# Fitting a nanobody to a spondin-like TSP1 domain

How do you grip a site where exposed backbone, greasy side chains and a negative charge lie side by side? A binder must cover the nonpolar surface while finding partners for the polar groups it shields from water. Here a nanobody (VHH) faces that problem on a spondin-like TSP1 domain-containing protein from Neoptera. All structures and binding effects described are computed, not measured.

Target sequence: MVGYRDCRLGVWSEWSACSVSCGIGEMQRRREVIKHPRGAGRQCPPLLQTKWCGSAKDCPPETHFEWITCLV

Starting nanobody: QVQLVESGGGLVQAGGSLRLSCAVSGRTFSIYSMGWFRQAPGKEREFVAGIRWSDDDTYVADSAKGRFTISRDNAKNSVYLQMDSLKPEDTALYYCAAGVNPSRPYKNSDKSYDYWGQGTQVTVSS

The two are predicted to dock like this:
């Protein structure tokens, strides 16, 4: 009965926040495997998706000042 | 090492189209991303469009969105910038750039790109 089984995936998570607050960074989303493939069944498509996000406008030179506040 | 050679620039009337090409050679397996930048006289160099090498995810700057399209031909190791509905303000020296370090945070920053072409001039007359 269960000789072959295709990979079955859950729904995509929500997109993460963009990795940057200005300029162009990356965001990600994930999905889980609900049923793993067996035998000659179709293998799982990617579980992680990444895309570029944000705005191409220039960042102010002070984009890393967050580093300084974390030290205090 | 990566070498980049741009071509396809020229003089075109407003409303016209051009396609820029960037021939990529050398250690192309090391490329993370490619970008097109432009610099008009007296202005800073600005990001125009970018493409991630592994999956062809693209981003086009707001000033060019809907008018410019970045693409590549994996078999020819070439990247293209299709420029439509050209305006005089698109006049600039256009550069192709390659980045090899995915951990650079700003994909539109020229500091995230390690190799640069010599540039190709695009002039849009009114």

Numbering runs sequentially along each chain, not by an antibody scheme. Residues belong to the binder unless marked as the target's, and CDR1, CDR2 and CDR3 are its binding loops. Each trial changes the baseline, the best design so far, and is judged against it.

## Trial 1: Y32P+Y59T

Would you expect Y32P+Y59T to destabilise the complex?

Result: Yes, it is likely much less stable. In the baseline, Y32 in CDR1 hydrogen-bonds to target E26, while Y59 in CDR2 lies against target I24 and W52 and bonds to the backbone of target G54. Neither replacement has tyrosine's ring or reach, a plausible cause, though the new contacts cannot be modelled reliably.

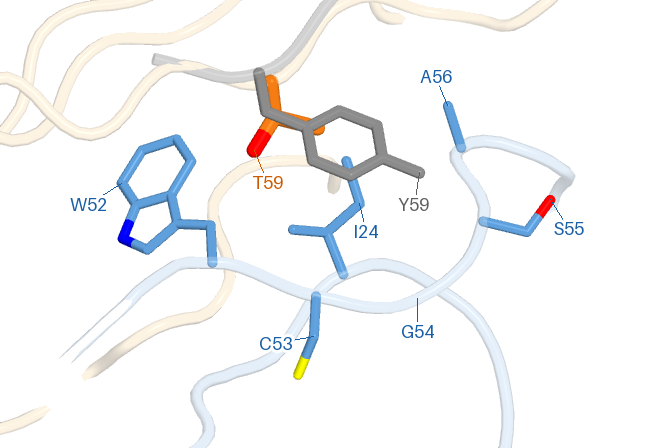
Y59T overlaid on the baseline pose near target I24, W52 and G54, with the old side chain gray, the new one orange and target residues blue. Here and below, any dashes link polar atoms that lie close in one sampled model; the text follows the consensus of the predictions, so the two can differ.

## Trial 2: S33V+N108M

What consequence does S33V+N108M have for binding?

Result: Predicted binding becomes weaker. S33 in CDR1 rests against target W52, and N108 in CDR3 hydrogen-bonds to the backbone of target I24. Valine adds a branch, and methionine cannot reproduce the amide's bond. Either might matter, but the variant's placement is uncertain.

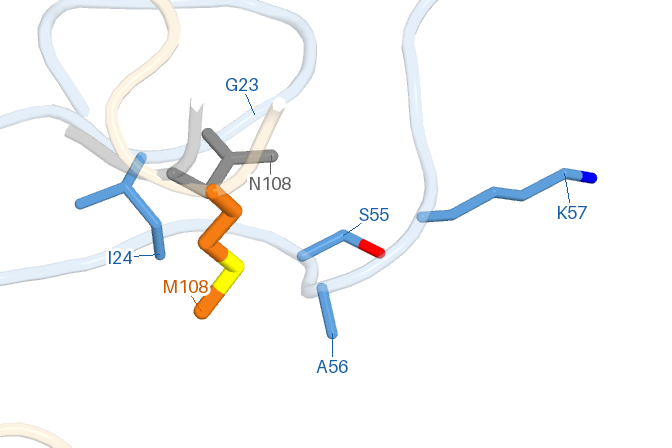
N108M beside target G23, I24 and A56.

## Trial 3: P105K+K107Y+N108S

If you tried P105K+K107Y+N108S, what would you anticipate?

Result: A decline in predicted binding. In CDR3, P105 only grazes the target, while K107 pairs backbone to backbone with target I24 and leans on target E26 and W52. The changes move a charge, free a proline-constrained backbone and shorten N108. No dependable structure shows which is responsible.

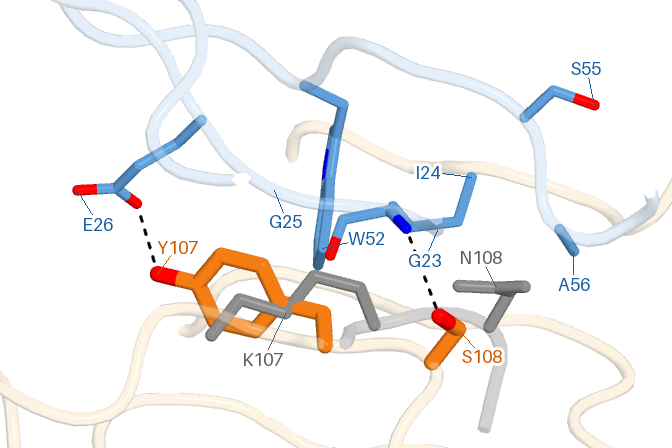
K107Y+N108S near target I24, E26 and W52.

## Trial 4: Y32F+P105L

Would you expect Y32F+P105L to destabilise the complex?

Result: Yes, the predicted loss is large. Phenylalanine lacks the hydroxyl that Y32 can offer target E26, and leucine replaces a rigid proline near target V20. A lost hydrogen bond or a reshaped loop could be to blame, but the new interface is unresolved.

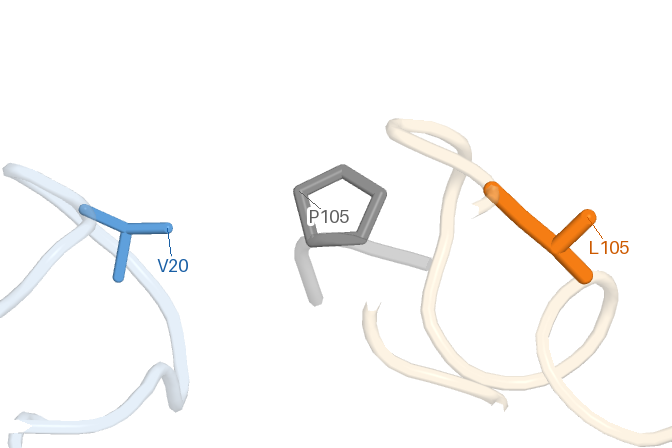
P105L overlaid on the baseline pose beside target V20.

## Trial 5: R52W+Y59Q+P105V

What does R52W+Y59Q+P105V do to binding?

Result: Modelled binding becomes far weaker. R52 in CDR2 forms a salt bridge with target E26 and hydrogen-bonds to the backbone of target T50. Tryptophan cannot supply that charge, and glutamine removes the Y59 ring from target I24 and W52. With P105 also replaced and no trustworthy pose, the causes stay entangled.

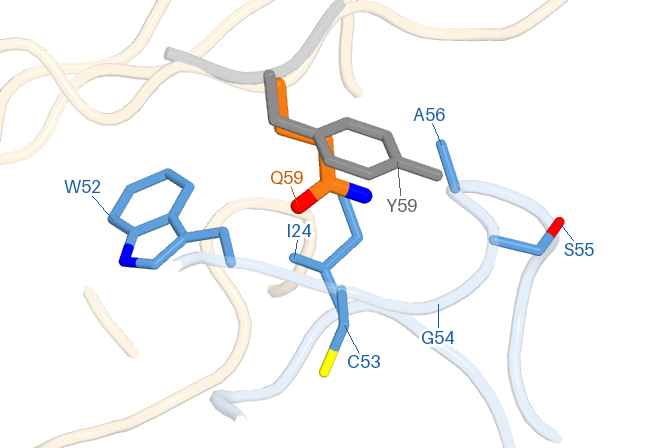
Y59Q overlaid on the baseline pose near target I24, W52 and G54.

## Trial 6: I51P+D57Y+Y59K

What outcome would you anticipate from I51P+D57Y+Y59K?

Result: A steep predicted decline. D57 hydrogen-bonds to the backbone of target W52, a residue that Y59 lies against and I51 just brushes. The new contacts are unclear, but proline may distort CDR2, while the bulky tyrosine and charged lysine may fit poorly.

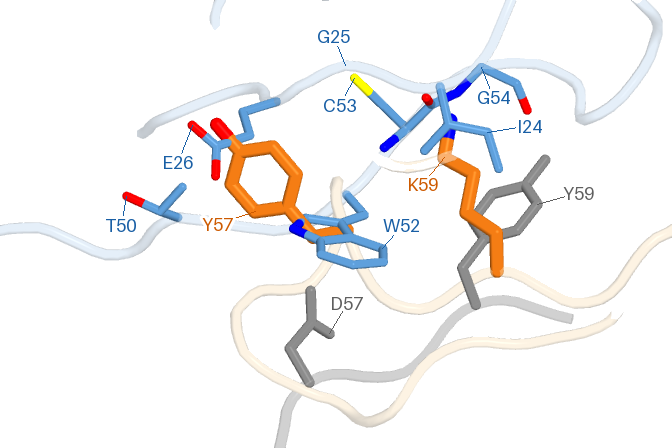
D57Y+Y59K overlaid on the baseline pose near target I24, W52 and G54.

## Trial 7: Y32L+R52L+P105G

Would Y32L+R52L+P105G destabilise the complex?

Result: Yes, it is likely destabilised. Y32 and R52 both give target E26 polar partners, a role leucine cannot fill, and glycine may loosen CDR3. Covering an unpartnered carboxylate is costly, although the model is too uncertain to show that happening.

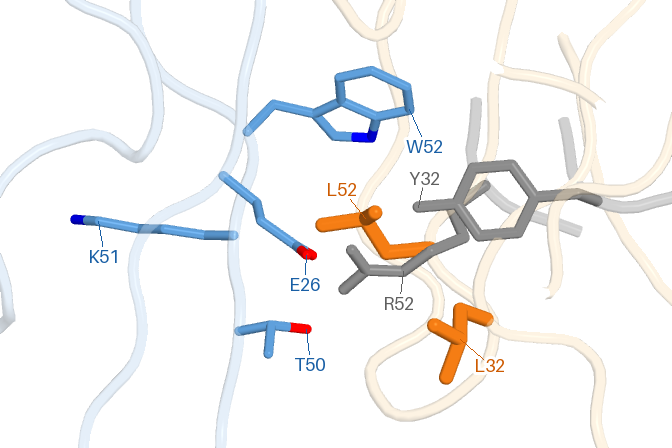
Y32L+R52L near target E26, T50 and W52.

## Trial 8: Y32L+Y59F+N108Q

What consequence does Y32L+Y59F+N108Q have for binding?

Result: Binding is predicted to weaken. The original residues hydrogen-bond to target E26, G54 and I24, respectively. The changes remove the tyrosine hydroxyls and lengthen the amide side chain, which may spoil the polar fit. Where the replacements settle is unknown.

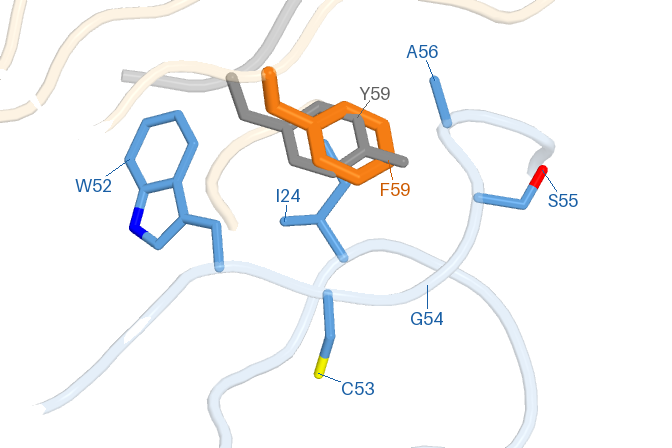
Y59F beside target I24, W52 and G54.

## Trial 9: K107Y+Y113W

If you tried K107Y+Y113W, what would you anticipate?

Result: An improvement in predicted binding, and both changes enter the baseline. Y107 keeps lysine's backbone bond to target I24 and its contacts with target E26 and W52. It also rests on target G25 and hydrogen-bonds to target E26. A flat ring with a polar tip seems suited to this mixed surface.

Further along CDR3, Y113 skims target W52, whereas W113 has no lasting contact. Elsewhere, framework F47 meets target W52, and a like-charge approach between E44 and target D58 disappears. Y107 offers the more visible explanation, but neither change is tested alone.

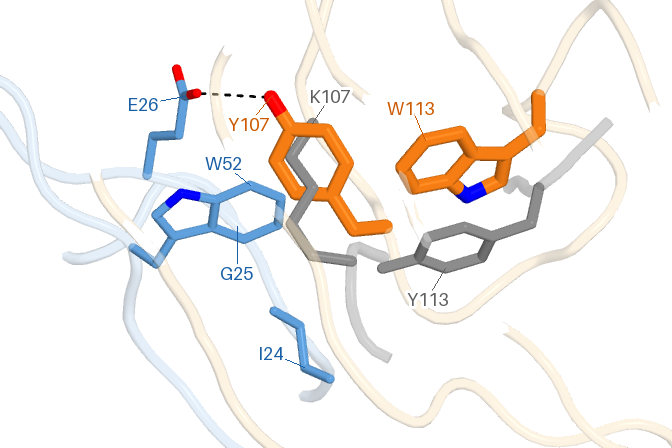
K107Y+Y113W with target I24, G25, E26 and W52.

## Trial 10: G50R+R52S+Y59F

Would you expect G50R+R52S+Y59F to destabilise the complex?

Result: Yes, it is likely far less stable. Serine cannot form the R52 salt bridge to target E26, and phenylalanine lacks the hydroxyl Y59 offers target G54. Arginine may also be too large for position 50, near target W52, though no reliable pose confirms this.

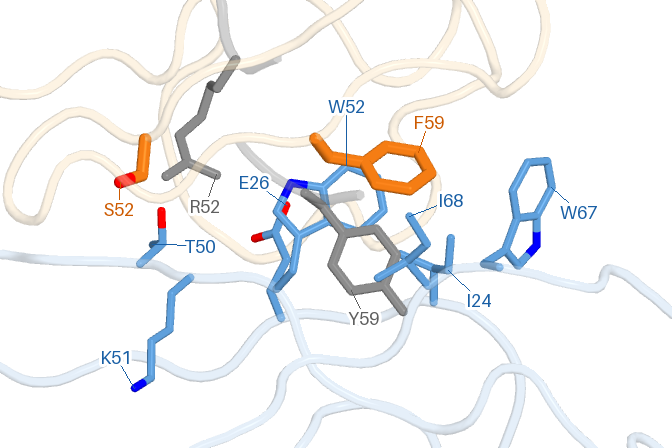
R52S+Y59F near target I24, E26, T50 and W52.

## Trial 11: R52H+Y59V+Y107I

How does R52H+Y59V+Y107I affect binding?

Result: Computed binding becomes much weaker. Histidine is shorter than arginine and usually neutral, so probably a poorer partner for target E26. Valine and isoleucine remove the rings lying against target I24 and W52, along with their hydroxyls. The resulting arrangement is unresolved.

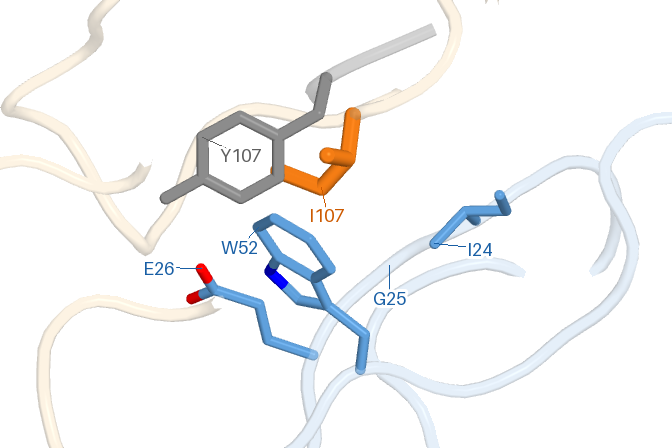
Y107I beside target I24, G25, E26 and W52.

## Trial 12: P105K+N108S

What outcome would you anticipate from P105K+N108S?

Result: A large predicted decline. In this baseline, P105 makes a backbone hydrogen bond with target S19 and touches target E26, while N108 nestles against target G23, I24 and A56. Lysine is more flexible and serine smaller, but without a credible pose the contacts do not explain the drop.

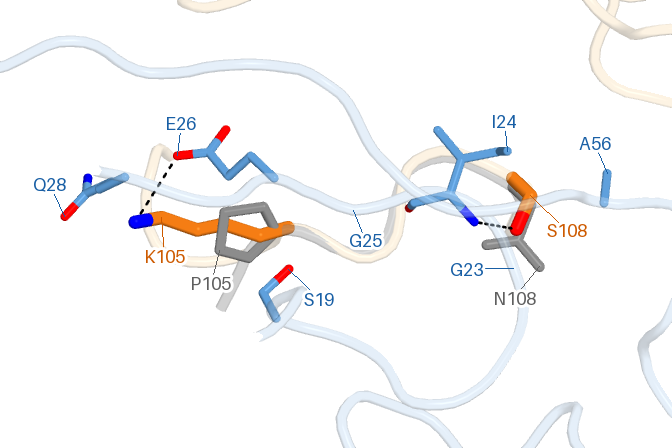
P105K+N108S near target S19, I24, E26 and A56.

## Trial 13: G50S+D57W

Would G50S+D57W destabilise the complex?

Result: Yes, severely, according to the prediction. D57 hydrogen-bonds along the target strand at W52, and G50 sits close by. Tryptophan lacks aspartate's acceptor oxygens, and both changes add bulk. Crowding or lost bonding is plausible, though the variant cannot be placed with confidence.

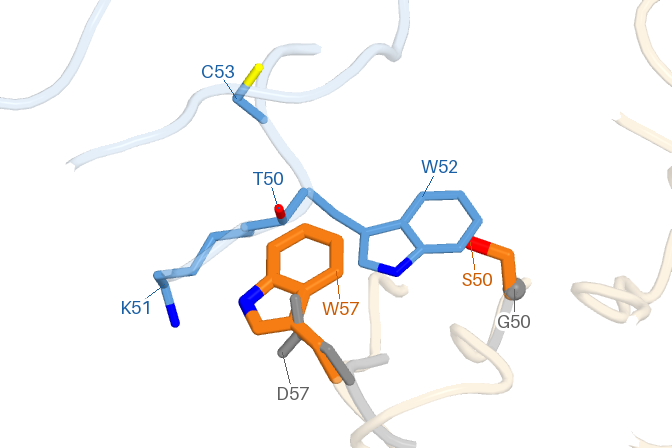
G50S+D57W overlaid on the baseline pose near target T50, K51 and W52.

## Trial 14: G99L+P105K+N108S

What consequence does G99L+P105K+N108S have for binding?

Result: Predicted binding becomes stronger, and all three changes are kept. K105 retains the backbone bond with target S19 and adds a salt bridge to target E26. S108 covers less surface than asparagine but still bonds to the backbone of target I24. R104 gains a salt bridge to target E62, while Y59 loses its bond to target G54.

Only G99L separates this variant from trial 12, so it makes the difference in this setting. Neither G99 nor L99 holds a steady target contact; leucine may instead brace CDR3 in a shape that lets K105 and S108 engage.

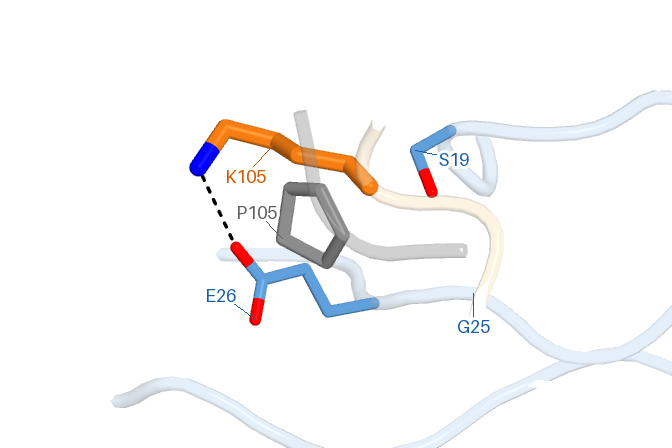
P105K beside target S19, G25 and E26.

## Trial 15: S33R+T58R

If you tried S33R+T58R, what would you anticipate?

Result: A decline in modelled binding. Where S33 only skims target W52, R33 presses against it and forms a salt bridge with target E26. Position 58 stays marginal, and R104 loses its bridge to target E62. With R52 and K105 already beside target E26, more positive charge may cost more than it returns.

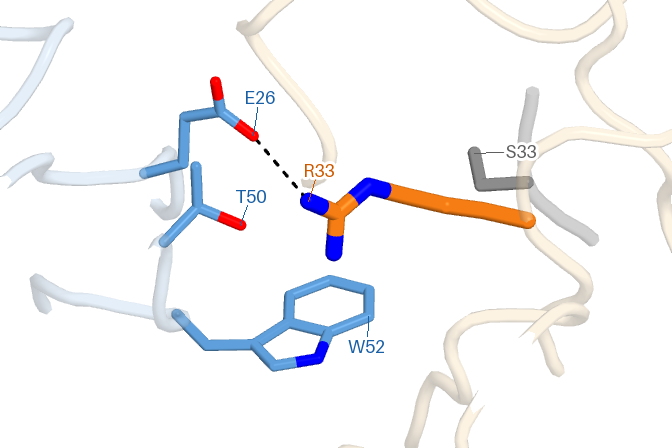
S33R beside target E26, T50 and W52.

## Trial 16: G50H+D57T

Would you expect G50H+D57T to destabilise the complex?

Result: Yes, it is likely much less stable. Histidine adds a ring where G50 grazes target W52, and threonine replaces the aspartate lying along that strand. The new contacts are uncertain, but every variant that enlarges G50 fares badly, which suggests limited room.

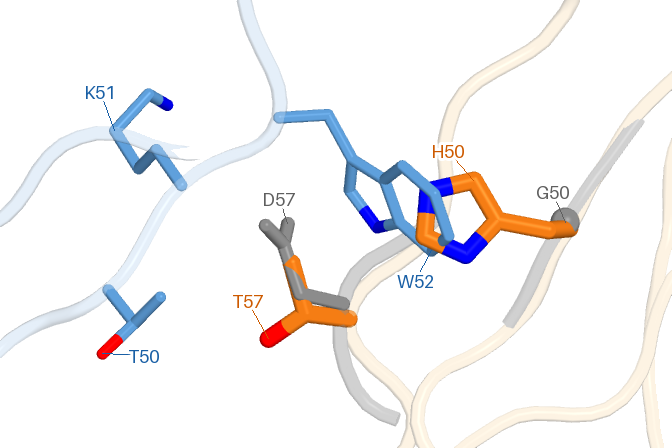
G50H+D57T overlaid on the baseline pose near target T50, K51 and W52.

## Trial 17: R52M+D55H+Y107H

What does R52M+D55H+Y107H do to binding?

Result: Binding is expected to weaken. M52 touches target E26 and W52 but loses arginine's salt bridge and its bond to target T50. H107 preserves tyrosine's hydrogen bonds without its packing against target I24, and position 55 remains peripheral. R104 also parts from target E62, so lost charge pairing is a plausible cause.

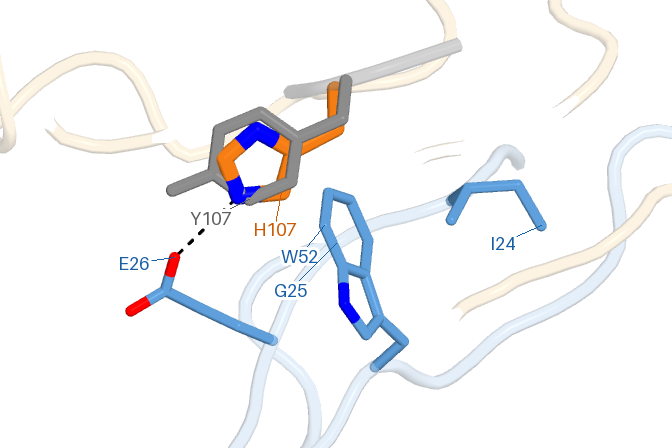
Y107H beside target I24, G25, E26 and W52.

## Trial 18: S33N+N101D+D110A

What outcome would you anticipate from S33N+N101D+D110A?

Result: A predicted improvement, and all three changes join the baseline. N33 settles against target W52, which serine only brushes. Positions 101 and 110 make no persistent target contact before or after, but moving a negative charge within CDR3 may adjust the loop. R104 pairs with target E66, and Y59 regains its bond to target G54, though Y107 loses its packing against target I24. No single change can take the credit.

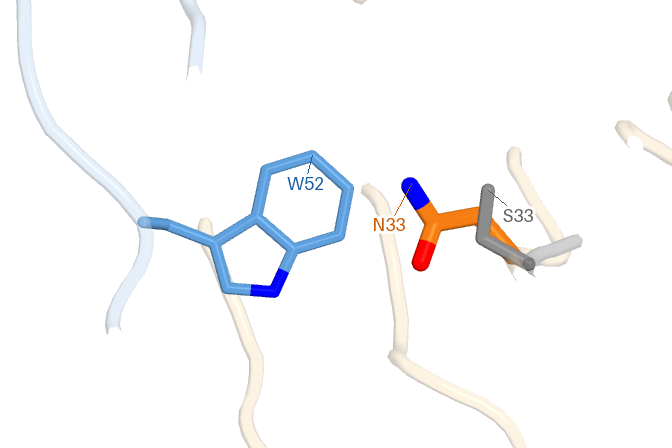
S33N beside target W52.

## What this target wants from a binder

The best design comes from trial 18 and carries S33N+G99L+N101D+P105K+K107Y+N108S+D110A+Y113W. Its predicted binding is far better than the starting nanobody's, with moderate confidence in the modelled interface.

Final sequence: QVQLVESGGGLVQAGGSLRLSCAVSGRTFSIYNMGWFRQAPGKEREFVAGIRWSDDDTYVADSAKGRFTISRDNAKNSVYLQMDSLKPEDTALYYCAALVDPSRKYYSSAKSWDYWGQGTQVTVSS

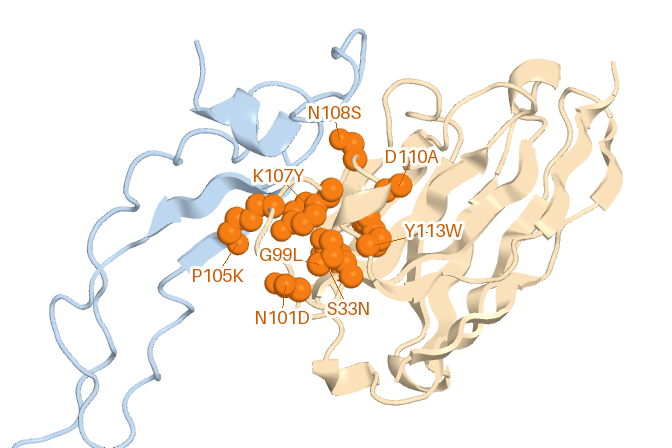
The whole final complex, with the target pale blue, the binder pale orange and side chains that differ from the start as orange spheres.

The predictions favor surrounding target E26 with positive charges at R52 and K105 and hydrogen-bonding tyrosines at Y32 and Y107. Over the nonpolar patch of target I24 and W52, they favor the rings of F47, Y59 and Y107, with a compact N33 alongside. Short polar residues suit the exposed backbone, D57 at target W52 and S108 at target I24, while R104 complements the acidic stretch around target E66.

Support away from the interface also appears to count, since K105 and S108 are favored only in the company of L99. The predictions disfavor variants that replace Y32, R52, D57 or Y59, enlarge G50, or add arginines at positions 33 and 58. Those changes are all tested in combinations, so the warning at any single position remains an inference.